# Minibinder design against a Burkholderiaceae restriction endonuclease

The target is a restriction endonuclease from Burkholderiaceae, possibly a single domain of it.

Target sequence: MPTATDAGKPEINSWTLDALKLLEWKRFELLCVRYYEAMGFTVKTVPHGPDGGIDATLYKAGIATPVAVVQCKAWNRPVKVEQVRALAGVMHEHKLRRGVFWSRSGYLGRPVRDFAERVGILLLDGEDIVERIRALDQYKQEMLLAQAFKGDYRTPTCVACGVKMVERQSKNGPFWGCANYPSCRTTLPRAA

Starting binder sequence: MAFDRFRDENFAEDEFFELVDYVFERYADVIRGDRRFRRRLDRFLDRLLDLFVIRRRPNRRALRRWLREFERFARDLERSQ

This is the structural model for those sequences.
Amino acid sequence: MPTATDAGKPEINSWTLDALKLLEWKRFELLCVRYYEAMGFTVKTVPHGPDGGIDATLYKAGIATPVAVVQCKAWNRPVKVEQVRALAGVMHEHKLRRGVFWSRSGYLGRPVRDFAERVGILLLDGEDIVERIRALDQYKQEMLLAQAFKGDYRTPTCVACGVKMVERQSKNGPFWGCANYPSCRTTLPRAA
Amino acid sequence: MAFDRFRDENFAEDEFFELVDYVFERYADVIRGDRRFRRRLDRFLDRLLDLFVIRRRPNRRALRRWLREFERFARDLERSQ
């Protein structure tokens, strides 16, 4: 049962693109994992390091080998073909023909889409992701919404420490710094 | 049978995978005892993965066809018990 501090102030009653855009990068990545779990997959993840993203390997009960691989990026910029090529490499390594890319900010142009189609990678942008979530059973849509927006869904999570970051000032304007500074010097830019 | 709720056109996408799980658990002994049934189940799951994992939009006609064929498969399993 959530505490009063966990209830937050969700004014969000359904999945929309605007709602999806409110999530900090870690919440977006967790949403990707929870979505595939809601579809009935077992999900194993490997982080990509400080600049974000996860590789999610999907398993279905009764099948010992993975059935698909998903890469999730919460970047503020459209994904370029280089990132999609990297996913194609992961697919080759796992001997998989099914790959999915999640990019809330979309993809940089027709060449990215043409490459993805050629190699069997499905590209989902923010509107596609909302459409996918809304095609789930209503109960699962509500569960994903509650999980995604519980507590502080906006303050970025430090990729190195897992703590909430803090806003700090520099001569170039505000940025996010790790709460464990100076022991952890991880930073994120404040919105471009 | 579980298939009755899927006759309506407004079924959710996650329910297709639940149906596969249901059939696998319900007829586990038959499926494990006959490699031909197991391969048929695997092909149904493979088609379902293609429809949901590598297509941007669900092809509703293909989903309805899949469901009718899967129901027929489940009835074959029932007859083999």

All structures and binding effects described here are computed, and none has been measured.

## Round 1: E15I+R38K

E15I+R38K leaves predicted binding about the same, and the starting design stays. In binder helix 2, E15 lies near the like charge of target D137, while I15 makes no lasting contact. In helix 3, R38 hydrogen-bonds to the backbone of target G62, which the shorter K38 only grazes. Relieving the repulsion may offset losing the bond, or neither may matter much.

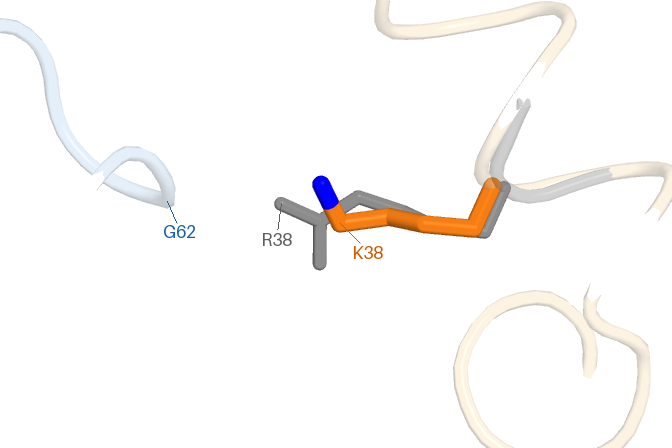
R38K beside target G62, with the old side chain in gray, the new one in orange and target residues in blue. Here and below, any dashes link polar atoms that lie close in one sampled model; a bond that most other predictions lack is treated as absent in the text.

## Round 2: D14E+F17L

D14E+F17L makes no appreciable predicted difference and is set aside. In helix 2, E14 does what D14 does: it rests against target M39, L136 and K140, hydrogen-bonds to the D137 backbone and forms a salt bridge with K140. The smaller L17 keeps F17's contacts with target F41 and K60 but loses M39. Elsewhere, binder R57 gains a salt bridge with target D128.

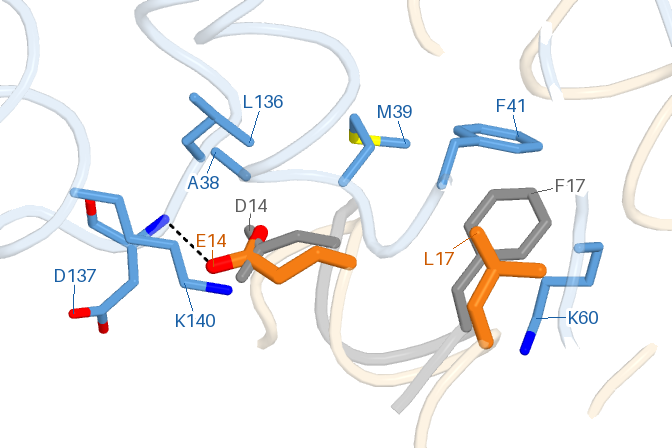
D14E and F17L with target M39, F41, K60, L136, D137 and K140.

## Round 3: F24L+I54L

F24L+I54L is predicted to bind better and becomes the best design so far. F24 in helix 2 has no consistent target contact, whereas L24 brushes target loop residues A61 and G62. At position 54 in helix 3, leucine lies against target R98 as isoleucine does. Leucine generally suits a helix better than branched isoleucine, which may help, but these small contact changes do not clearly explain the gain or assign it to either mutation.

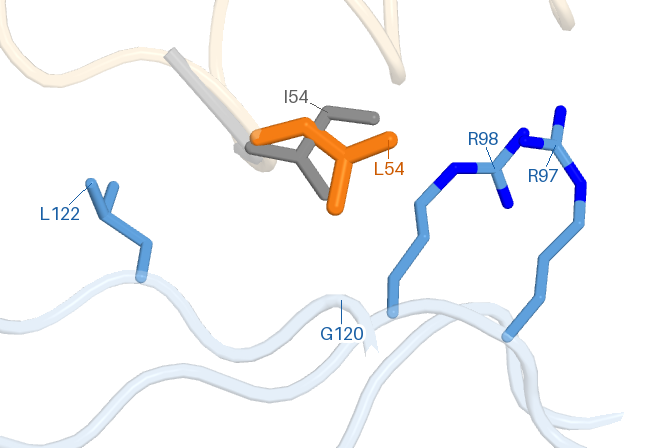
I54L with target R97, R98, G120 and L122.

## Round 4: L54E+R55W

L54E+R55W gives a predicted loss, so the round 3 design stays. E54 still lies against target R98 and adds salt bridges with R97 and R98. In the binder loop after helix 3, W55 retains R55's hydrogen bond to target R132, which comes from the binder backbone. The contacts do not explain the loss, and extra salt bridges evidently do not guarantee a predicted gain.

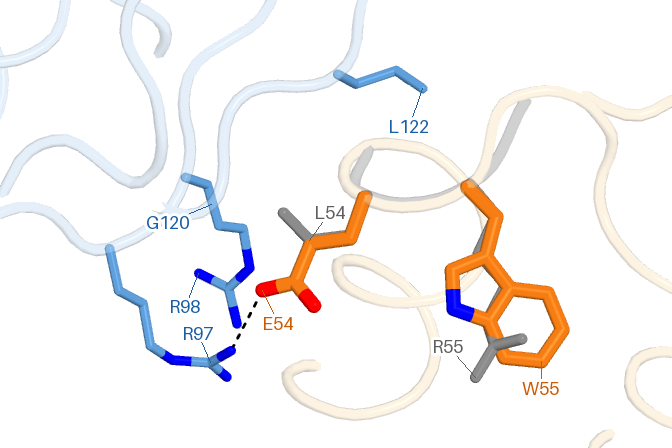
L54E and R55W near target R97, R98, G120 and L122.

## Round 5: D46Y+R56V

With D46Y+R56V, predicted binding is much weaker, and the pair is dropped. D46 in helix 3 forms salt bridges with target R97 and R98; Y46 instead leans on target I63 and R98. In the loop, V56 keeps R56's packing against target D128 and its backbone hydrogen bond to target R132, but cannot form the salt bridge with D128. Removing complementary charges at both sites is a likely cause.

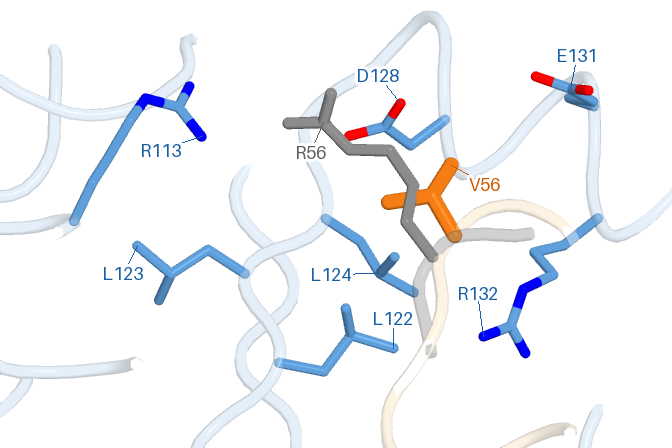
R56V with target L123, D128, E131 and R132.

## Round 6: L49M+F52Q

L49M+F52Q is inferior by the score and is not kept. Both positions are in helix 3. L49 sits against target F41, V67 and R98, and M49 loses F41. Polar Q52 retains the backbone hydrogen bond to target R132 but gives up F52's contact with target M39.

Nearby, binder V53 shifts from target R98 to F41, R56 loses its backbone bond to target R132, and R57 loses its salt bridge with target E131. Poorer nonpolar packing may be unsettling the adjoining loop.

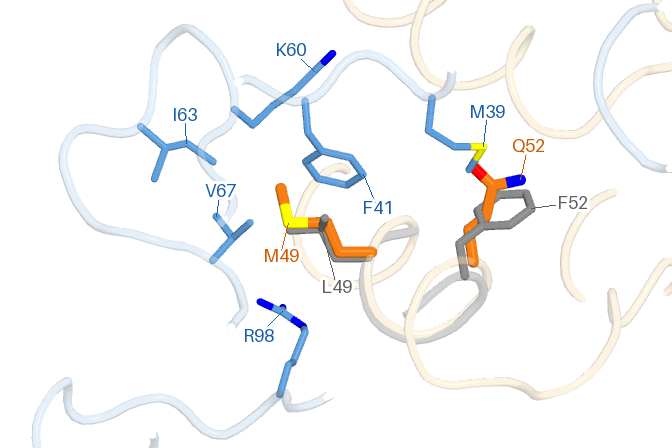
L49M and F52Q with target M39, F41, V67 and R98.

## Round 7: F52Y+L54K

F52Y+L54K is predicted to bind worse, leaving the round 3 design in place. Y52 preserves both the packing against target M39 and the backbone bond to R132. K54 still touches target R98 but brings a positive charge close to R97, and binder R56 stops packing against target D128. Repulsion is plausible, although the added tyrosine hydroxyl could also contribute.

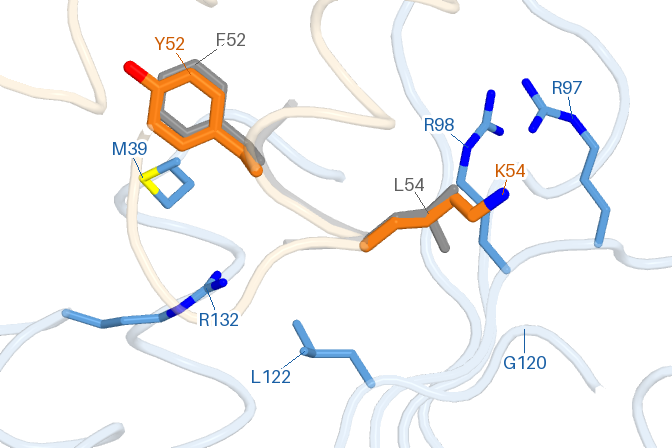
F52Y and L54K with target M39, R97, R98 and R132.

## Round 8: D14I+L54E

D14I+L54E brings a large predicted loss and is discarded. The complex cannot be modelled with confidence, so the new contacts are unknown. Isoleucine cannot reproduce D14's side-chain hydrogen bond to the target D137 backbone or its salt bridge with K140. E54 replaces the leucine against target R98, as in the losing pair of round 4, so either mutation could be responsible.

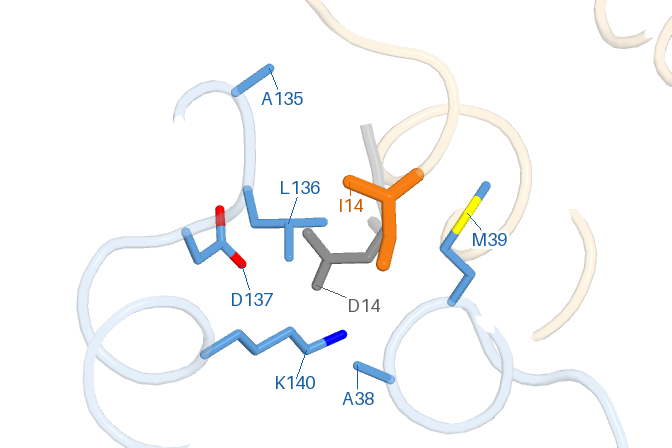
D14I near target M39, L136, D137 and K140, in an uncertain pose.

## Round 9: D14Q+L41W

D14Q+L41W is superior by the score and replaces the round 3 design as the best design so far. Q14 gives up the salt bridge with target K140 and the contact with L136. It still packs against target M39 and K140 and bonds to the D137 backbone, and it adds packing and a further hydrogen bond with D137. In helix 3, W41 just reaches target G62, where L41 has no stable contact.

Binder E15 no longer sits close to target D137, while binder E18 and R38 lose their links to target K140 and G62, respectively. A neutral amide may suit the acidic D137 better than a carboxylate does, but its effect cannot be separated from that of W41.

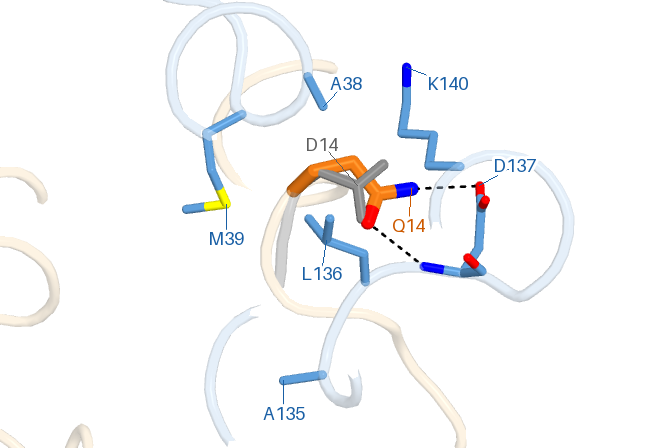
D14Q with target M39, L136, D137 and K140.

## Round 10: E13R+L19A

Predicted binding is far weaker with E13R+L19A, and the round 9 design stays. E13 in helix 2 lies against target M39 and A135, with a backbone-to-backbone hydrogen bond to A135. R13 loses that bond and only skims both residues. Neither L19 nor A19 holds a target contact, though binder L24 picks up target G62. The loosened contact at position 13 may be responsible, and the smaller A19 could also weaken the binder's own packing.

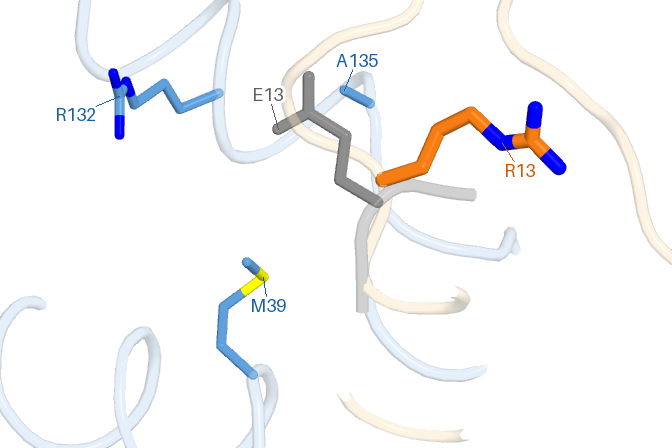
E13R with target M39, R132 and A135.

## Round 11: F17W+D50N

F17W+D50N results in a predicted loss and is not carried forward. W17 touches the same target residues as F17: M39, F41 and K60. In helix 3, N50 trades D50's salt bridges with target R97 and R98 for a hydrogen bond to R98.

Binder A12 loses target L136 and D137, and E13 loses its backbone bond to target A135. New salt bridges from binder E13 to target R132 and binder E18 to target K140, and a hydrogen bond from W41 to the target G62 backbone, do not compensate. The lost charge, or displacement by the larger ring, may explain the result.

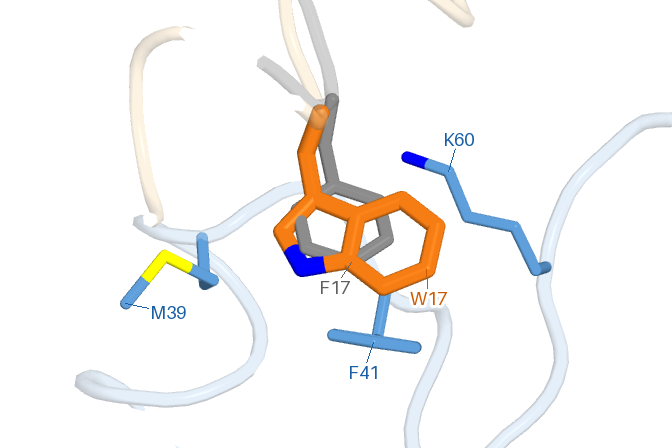
F17W with target M39, F41 and K60.

## Round 12: R55E+L63M

R55E+L63M is about level by the score, so the round 9 design remains. E55 keeps the backbone hydrogen bond to target R132 despite the charge reversal, suggesting that this side chain matters little to that contact. Binder position 63, in helix 4, has no persistent target contact with either residue. Binder V53 gains target F41, while E13 and F52 lose target M39 and L45 loses target K60, with no clear net effect.

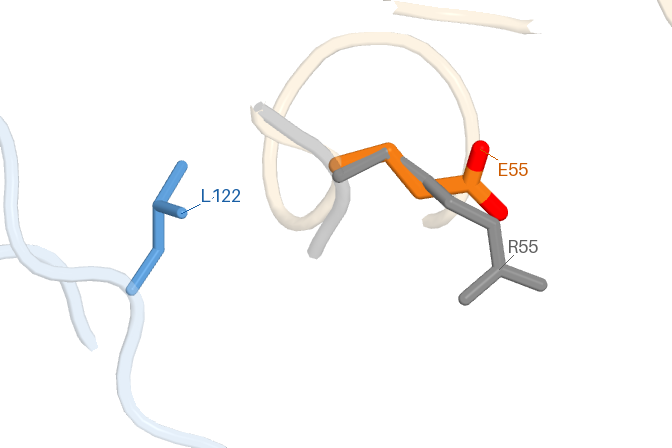
R55E near target L122.

## Round 13: F17M+D46Q

F17M+D46Q is predicted to bind worse and is dropped. M17 retains the contacts with target M39, F41 and K60. Q46 hydrogen-bonds to target R98 but lacks D46's salt bridges with R97 and R98 and its backbone bond to R98. As in round 5, removing this acid may be costly, though flexible methionine could also fit less snugly than phenylalanine.

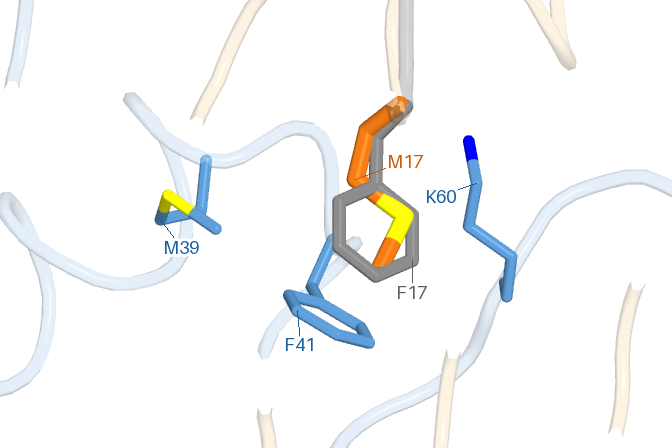
F17M with target M39, F41 and K60.

## Round 14: E15R+F17L

E15R+F17L is far inferior by the score and is not adopted. R15 forms a salt bridge with target D137, where E15 now has no lasting contact, and L17 keeps target M39, F41 and K60. However, binder A12 loses target L136 and D137, and E13 loses its backbone bond to target A135. F17L is part of a neutral pair in round 2, so R15 may be disturbing the start of helix 2, although the surrounding design differs.

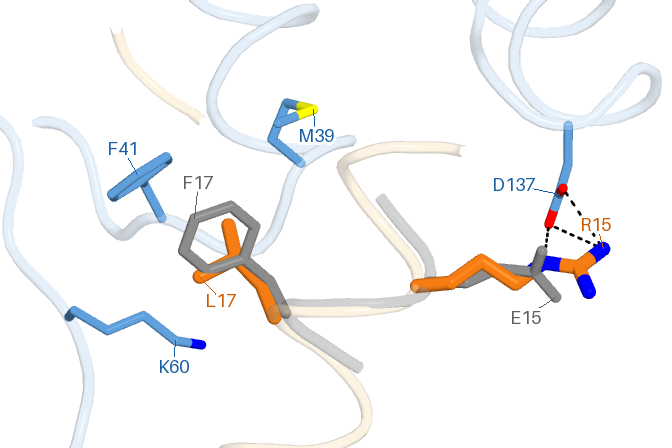
E15R and F17L with target M39, F41, K60 and D137.

## Round 15: L24N+D46W

L24N+D46W produces a large predicted loss and is not kept. N24 gives up L24's contact with target A61. W46 lies against target I63, V67 and R98, but loses D46's salt bridges with R97 and R98 and its backbone bond to R98. Binder E13, L45 and L49 also lose packing against target M39, K60 and R98, respectively. A bulky ring again seems a poor substitute for the acid, though N24 may share the cost.

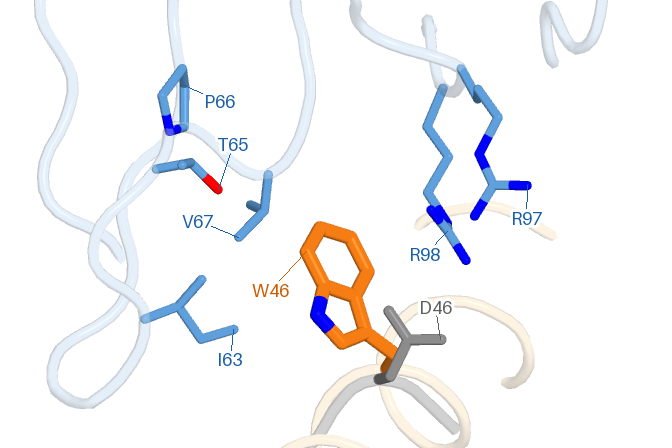
D46W with target I63, V67, R97 and R98.

## The final design

The best design overall comes from round 9 and carries D14Q+F24L+L41W+I54L. It is predicted to bind much better than the start, with a confidently modelled interface.

Final binder sequence: MAFDRFRDENFAEQEFFELVDYVLERYADVIRGDRRFRRRWDRFLDRLLDLFVLRRRPNRRALRRWLREFERFARDLERSQ

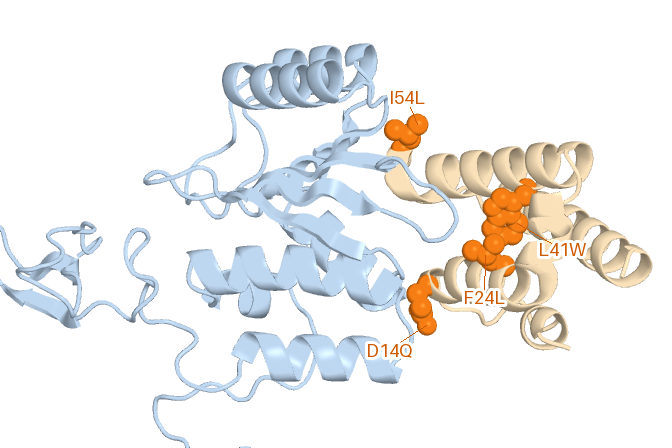
The final complex, with the target in pale blue, the binder in pale orange and the side chains that differ from the start as orange spheres.

## What the predictions favor

Because the mutations come in pairs, each preference is an inference. The predictions favor acids at binder positions 46 and 50, facing target R97 and R98. They favor nonpolar F17, L49 and F52 over the patch around target M39 and F41, with L24 against target A61 and L54 against target R98.

At the start of helix 2, they favor a polar hydrogen-bonding side chain at 14, with glutamine in the best design, and A12 and E13 seated against target A135, L136 and D137. In the loop, binder R56 and R57 complement target D128 and E131, while position 55 contributes through its backbone. Binder D21 pairs with target K60, but its importance is untested.

The predictions argue against neutral or aromatic replacements for D46, either charge at 54, a more polar residue at 52, and arginine at 13 or 15. New salt bridges appear to offer little when they come with the loss of existing packing and backbone hydrogen bonds.